Minibinder substitutions against a DUF4440 domain-containing protein

The target is a DUF4440 domain-containing protein from Enterobacterales.

Target sequence: MLIDTLIDLEQSLHFDKRNNREWLESILHPDFKEIARSGRMVTRAETIESLANEMSPQPLLSFDYRLALVEEKCALLNYQTSQVDGSQAALRASMWVLTDAGHWQLFFHQGTPTAEVD

Starting binder sequence: MLSRRERREIRADVLEIAAEFRNGDISEEDFLRKLEKLADDYSDLSEDPEMSSDIARYAYNAAQAFLYLFRSQQ

Co-folded model of the target and the binder:
């Protein structure tokens, strides 16, 4: 199912696979950008450098996924994350686009901290 | 939607199962079976069939995260 495909791709960015530069270059759309938890706009190149150079990446838990297929090649994925202990909860939105080659790539991401603590 | 209490309880139960597997106390087959049973038990308590996929996804995600952390410890 499409939602499971997109969850797998999303979760590849929640574990140590996000350190892999070749992987990041394959799943991040050429025009990818994101809004960081700090509220700053972050470019594709900045995201790749930050993740590829991350030391001892800590896993994120993710849950309550909801998929909206905005049109055939454009999917909005909403979900939540937290640290393994339930802290640092965030609401997340990811826009995935299907390329002509048939690969889904992340076009936009935003994580918004929530005051809720587990 | 999973409540905070449900997530905390699921994480605690999953941690125990993941630790048993990491320690070699149970097989991979038994590990997966225990996770499936855990997800089914929580789904039955909710009595909301729409929550079954949310519960299962969370349980397996938590298990994956704990096993990853076990491997990364020095």
């Amino acid at each position: 199912m499409l939602i499971d495909t997109l969850i797998d791709l999303e979760q590849s960015l929640h574990f140590d696979k996000r350190n892999n530069r070749e992987w990041l270059e394959s799943i991040l759309h050429p025009d990818f950008k994101e809004i960081a938890r700090s509220g700053r706009m972050v470019t594709r190149a900045e995201t790749i450098e930050s993740l590829a150079n991350e030391m001892s990446p800590q896993p994120l838990l993710s849950f309550d996924y909801r998929l909206a297929l905005v049109e055939e090649k454009c999917a909005l994925l909403n979900y939540q994350t937290s640290q393994v202990d339930g802290s640092q909860a965030a609401l997340r939105a990811s826009m995935w686009v299907l390329t002509d080659a048939g690969h889904w790539q992340l076009f936009f991401h935003q994580g918004t901290p929530t005051a809720e603590v587990d | 939607m999973l409540s905070r209490r449900e997530r905390r309880e699921i994480r605690a139960d999953v941690l125990e199962i993941a630790a048993e597997f990491r320690n070699g106390d149970i097989s991979e087959e038994d590990f997966l079976r225990k996770l499936e049973k855990l997800a089914d038990d929580y789904s039955d308590l909710s009595e909301d069939p729409e929550m079954s996929s949310d519960i299962a996804r969370y349980a397996y995600n938590a298990a994956q995260a704990f096993l990853y952390l076990f491997r990364s410890q020095q």

All structures and binding outcomes here are computed predictions, and none comes from an experiment.

Variant 1. In terms of predicted binding, A18V with N61H is a step backward from the starting binder, which remains the template for further substitutions. Binder position 18, in helix 1, has no steady target contact either way. In helix 3, histidine keeps the asparagine's contacts with target L61 and S62 and adds hydrogen bonds to target Q11 and the L60 backbone. Binder D54 loses its salt bridge to target R66, but binder R57 gains one to target D8, so the contacts do not readily explain the decline.

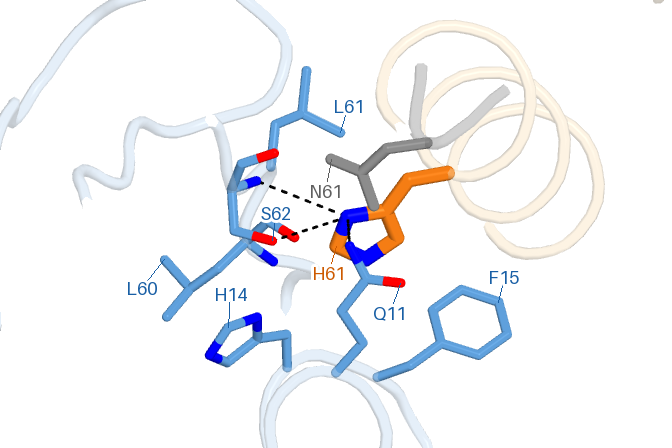
Binder N61H near target Q11, L60, L61 and S62, with the old side chain gray, the new one orange and target residues blue. In every panel, a dashed line is a polar contact in that particular model; the text goes by what most predictions agree on, which may be fewer bonds.

Variant 2. R11V with Q64K is likely a poorer binder than the template. Binder R11, in helix 1, lies against target L61 and hydrogen-bonds to the backbone of target V84 and D85, whereas valine is short and cannot donate such bonds. Lysine at binder position 64 keeps the contact with target F15 and adds a hydrogen bond to target Q11, perhaps too little to compensate.

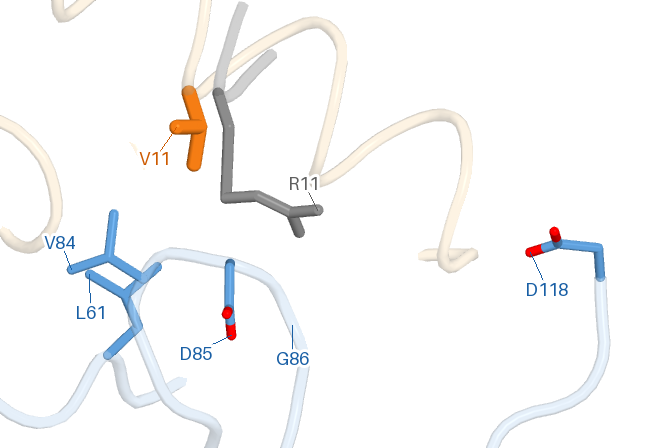
Binder R11V near target L61, V84 and D85.

Variant 3. The thing to know about E50Q with S72Q is that the pair is predicted to strengthen the interaction, and it enters the template. Neither original helix 3 residue engages the target steadily. Binder Q50 now rests against target R66, while binder Q72 hydrogen-bonds to target Q58 and the P57 backbone. Glutamine's longer reach plausibly bridges a gap that serine cannot, though either substitution could supply the gain.

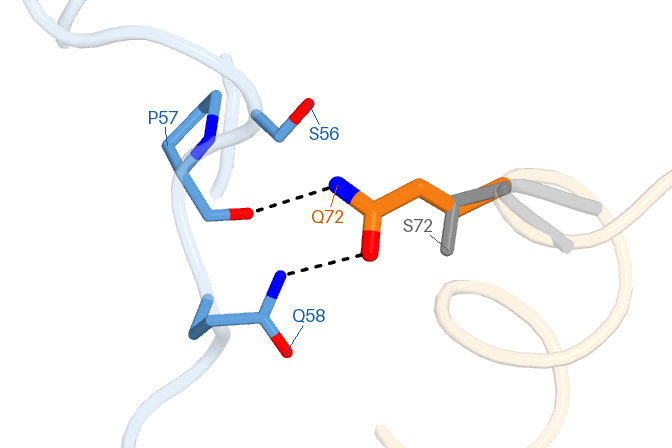
Binder S72Q near target P57 and Q58.

Variant 4. For modelled binding, R4F with Q50R and Y68R is a setback, and the template stands. Binder F4 still touches target E116, but R50 loses contact with target R66, possibly through charge repulsion. The ring of binder Y68 covers target F15, D16 and P59, and its hydroxyl can bond to the P57 backbone. Arginine retains only F15, suggesting that this surface prefers an aromatic ring.

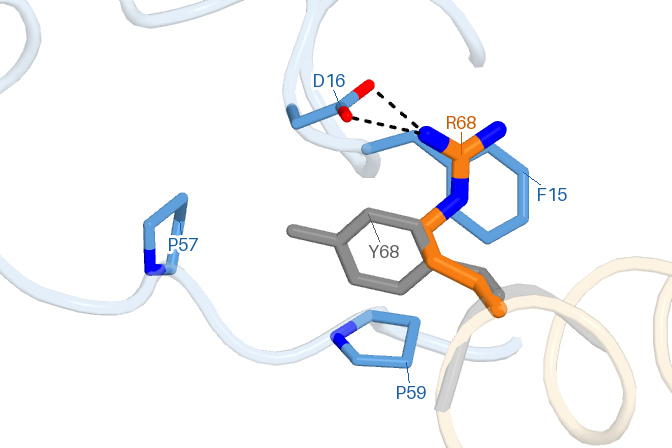
Binder Y68R near target F15, D16, P57 and P59.

Variant 5. N61S with L69F is likely a far poorer binder and is dropped. Serine at binder position 61 hydrogen-bonds to target S62 but gives up the contact with target L61. Binder L69 fits against target P59 and V84, while phenylalanine only grazes Q58 and P59. Nearby, binder Y68 and Q72 each lose a hydrogen bond, so the rigid ring may unseat this end of helix 3, despite a new salt bridge from binder R71 to target D16.

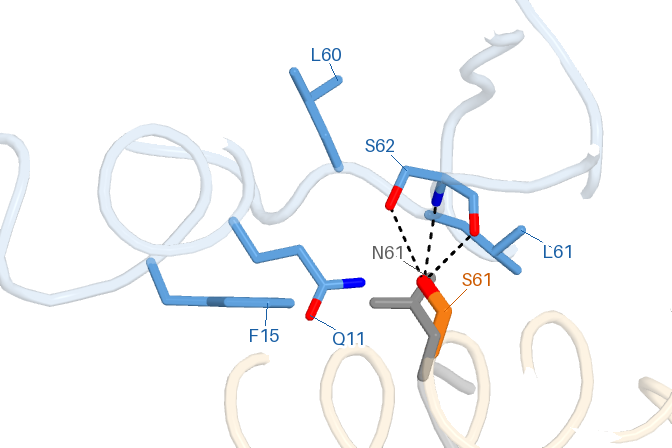
Binder N61S near target L61 and S62.

Variant 6. Together, M1Y, L2T and R57Q are predicted to strengthen the interaction, and all three carry forward. In the binder's N-terminal loop, Y1 extends the methionine's contact with target D64 to R66. T2 keeps the backbone hydrogen bond to target D64 and adds a second bond and closer contact, as a small hydroxyl side chain can. Binder Q57 gives up a salt bridge to target D4 and most contact with I7, so the loop seems the likelier source of the gain.

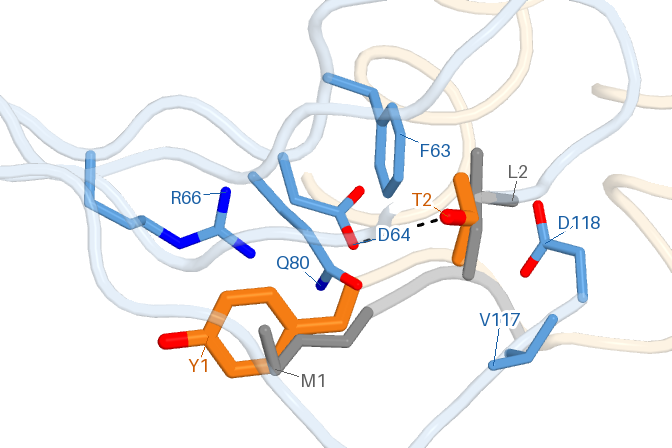
Binder M1Y and L2T near target D64 and R66.

Variant 7. In predicted binding, Y58A with F66L is a large step backward and is not kept. In the template, binder Y58 lies on target L61 and F63, and binder F66 meets target V84. The variant cannot be placed reliably on the target, so its contacts are unknown. Removing two rings from helix 3 probably leaves this hydrophobic patch poorly covered.

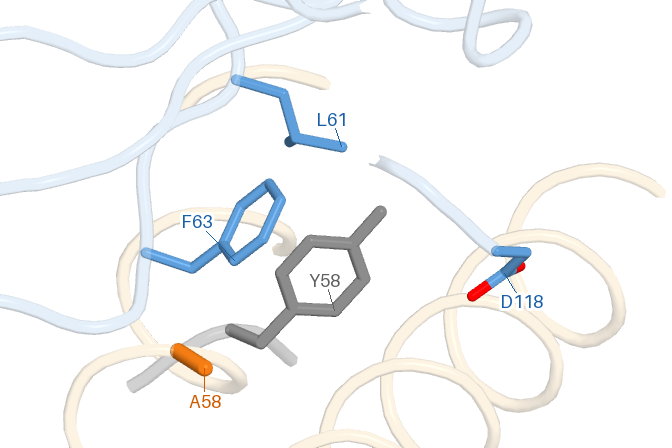
Binder Y58A near target L61 and F63.

Variant 8. Y1D with R7T is likely a much weaker binder than the template, which stays. Its binding position is uncertain. Aspartate would replace the binder ring beside target D64 and R66, putting a negative charge near D64. Threonine is probably too short to match binder R7, which touches target F63, and it cannot form that arginine's salt bridge to target D118.

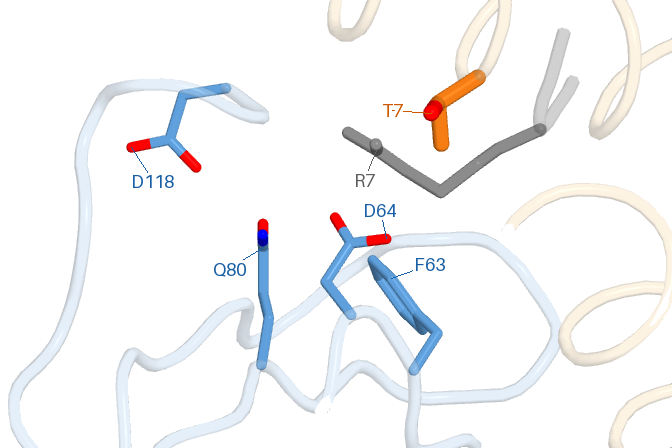
Binder R7T near target F63 and D118.

Variant 9. R11F with A65L is expected to weaken the interaction greatly and is set aside. Phenylalanine at binder position 11 touches target L61 and V84 but forfeits the backbone hydrogen bonds and the template's salt bridge to target D118. Leucine at position 65 extends the alanine's contacts, target F15 and P59, to L61 and V84. Yet binder Q64, F66 and Q72 all lose contacts, hinting that the added bulk displaces helix 3.

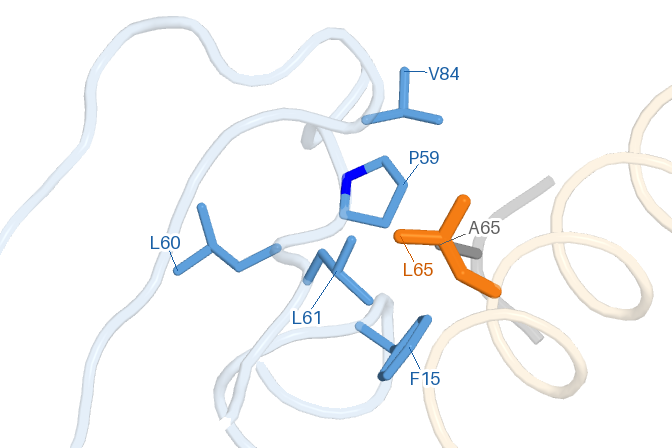
Binder A65L near target F15, P59, L61 and V84.

Variant 10. Computed binding for R7H with Q57E falls far below the template's, and both are discarded. Binder H7 still meets target F63 but loses the salt bridge to D118. Binder E57 turns a marginal contact into a negative charge near target D8, and binder T2 lets go of target D64 entirely. A poorer charge match with this acidic surface is a plausible cause.

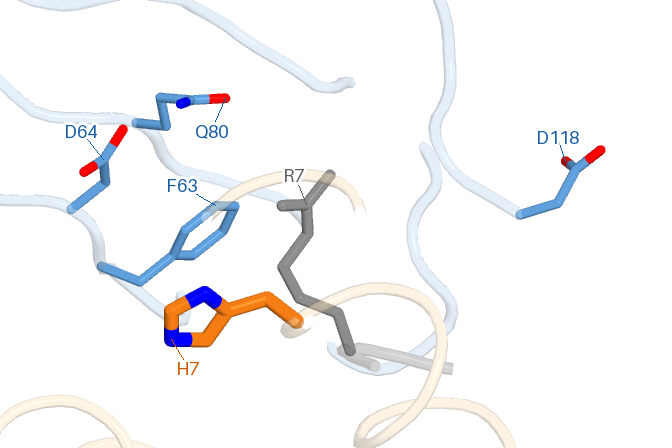
Binder R7H near target F63 and D118.

Variant 11. T2N with A65R and Y68F is likely a far poorer binder and goes no further. No dependable bound arrangement emerges. Asparagine alters the binder residue that holds target D64, arginine brings a long, charged chain to the nonpolar spot by target F15 and P59, and phenylalanine lacks the hydroxyl for bonding to the target P57 backbone. Any of these could contribute.

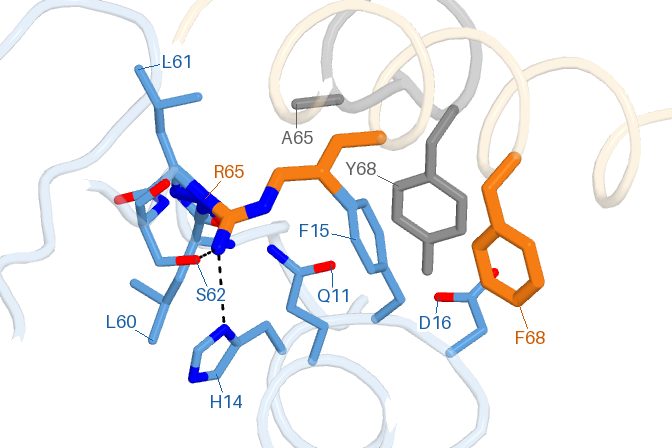
Binder A65R and Y68F near target F15, D16 and L61.

Variant 12. R4E with A65V is predicted to weaken the interaction sharply, leaving the template unchanged. Binder R4 touches target V117 and D118 and hydrogen-bonds to the V117 backbone. Glutamate loses these contacts and sits near the like-charged target D64, on which binder T2 loosens its hold. Binder V65 keeps target F15 and P59 and adds L61, so the charge reversal is the more suspect change.

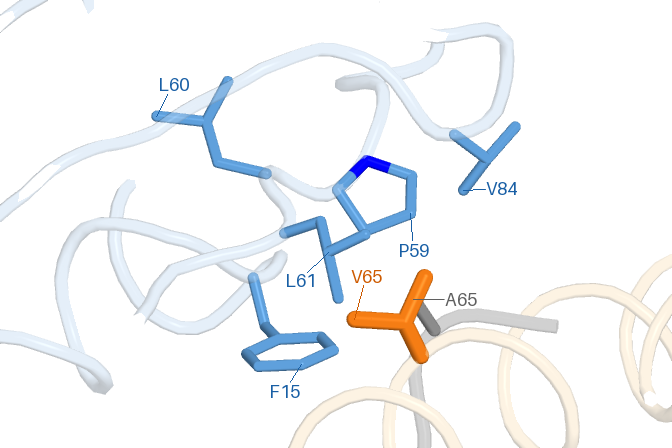
Binder A65V near target F15, P59 and L61.

Variant 13. In terms of predicted binding, R11V with F66V is a step backward and is not adopted. Binder V11 loses the arginine's bonds to target V84, D85 and D118, and hardly reaches L61 or V84. Binder V66 only brushes target V84, which the phenylalanine contacts fully. Both valines appear too short to hold this target loop.

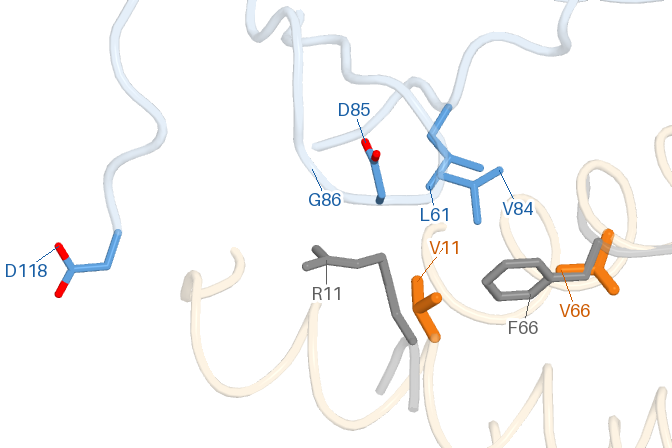
Binder R11V and F66V near target L61, V84, D85 and D118.

Variant 14. Y1S with R11V is likely a much poorer binder, so the template holds. Binder S1 keeps target D64 but loses R66, and neighboring T2 sits less closely against that aspartate. Binder V11 retains just a glancing contact with target V84. The drop is larger than with the other R11V pairs, which suggests that the ring at position 1 also matters.

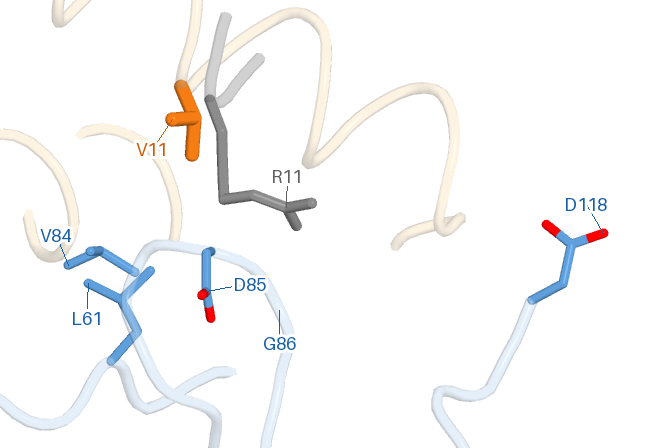
Binder R11V near target V84, D85 and D118.

Variant 15. R7P with R11Q and A65Q is expected to weaken the interaction severely and is left behind. The modelled placement is too uncertain to show contacts. Both binder arginines that pair with target D118 are gone, proline may distort helix 1, and glutamine at position 65 brings a polar group to target F15 and P59.

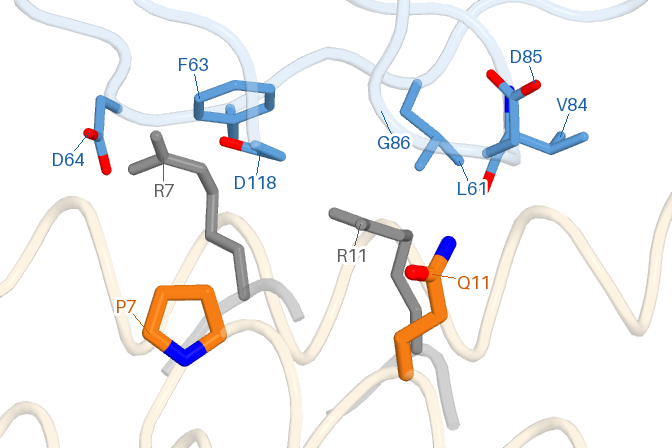
Binder R11Q and R7P, laid onto the template's pose, near target L61, F63, V84, D85 and D118.

Variant 16. For predicted binding, Q64R with A65V is an improvement and becomes the template. Binder R64 stays against target F15 and adds a hydrogen bond to target Q11. Binder V65 touches target L61 and V84 as well as F15 and P59, plausibly filling space that alanine leaves empty. Valine's presence here and in variant 12 points further to R4E as the problem there, though its own share of this gain is unresolved.

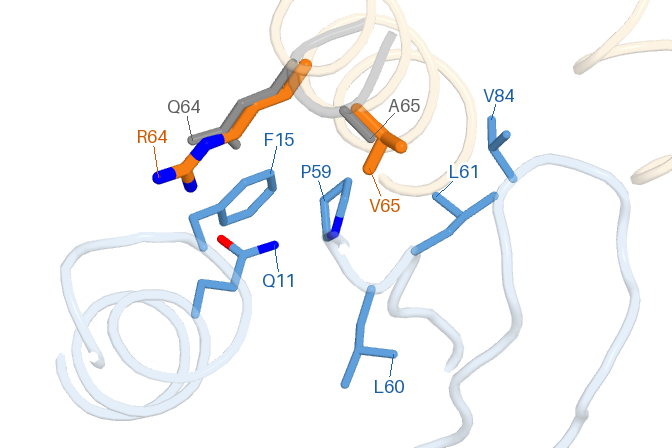
Binder A65V and Q64R near target Q11, F15, P59, L61 and V84.

Variant 17. A62G with V65L and F66T is likely a far poorer binder and is not retained. Binder G62 nearly loses target L61, and binder T66 nearly loses target V84. Binder L65 reaches the same residues as valine, while binder R11 shifts from target L61 and V84 toward D85 and G86. Thinner hydrophobic cover and a helix loosened by glycine may both be involved.

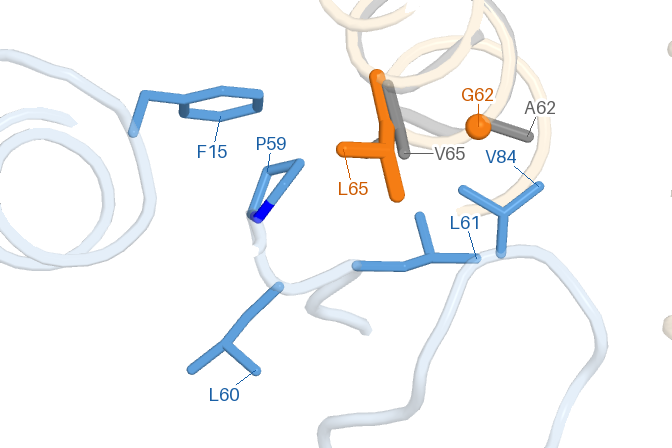
Binder V65L and A62G near target F15, P59, L61 and V84.

The best design is variant 16, which carries M1Y, L2T, E50Q, R57Q, Q64R, A65V and S72Q. It has a confidently modelled interface and is predicted to bind far better than the starting binder.

Final binder sequence: YTSRRERREIRADVLEIAAEFRNGDISEEDFLRKLEKLADDYSDLSEDPQMSSDIAQYAYNAARVFLYLFRQQQ

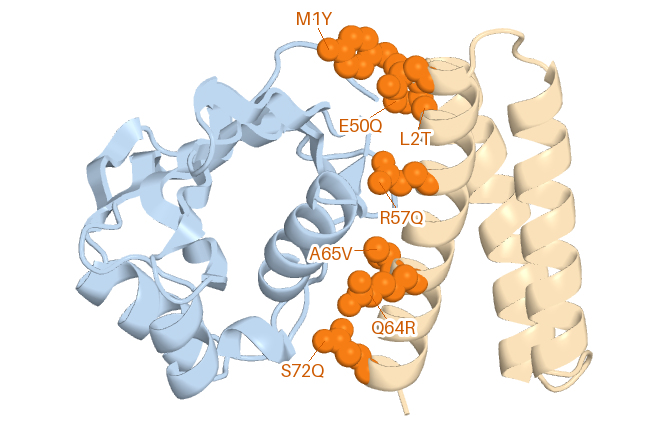
The final complex, with the target pale blue, the binder pale orange and side chains that differ from the start as orange spheres.

The predictions favor close hydrophobic cover of target F15, P59, L61, F63 and V84. Binder helix 3 supplies it with rings at 58, 66 and 68, leucine at 69, and compact alanine and valine at 62 and 65. Around this patch, they favor hydrogen-bonding side chains, with binder N61 at the target S62 backbone, R64 at target Q11 and Q72 at the target P57 backbone. Binder arginines 4, 7 and 11 suit the target's acidic tail, with R11 also holding the target V84 and D85 backbone, while binder Y1 and T2 suit target D64.

Because every variant combines substitutions, these preferences are inferences. The predictions argue against acidic residues at binder positions 1, 4 and 57, replacing R7 or R11, shrinking 58, 62 or 66, and anything larger than valine at 65.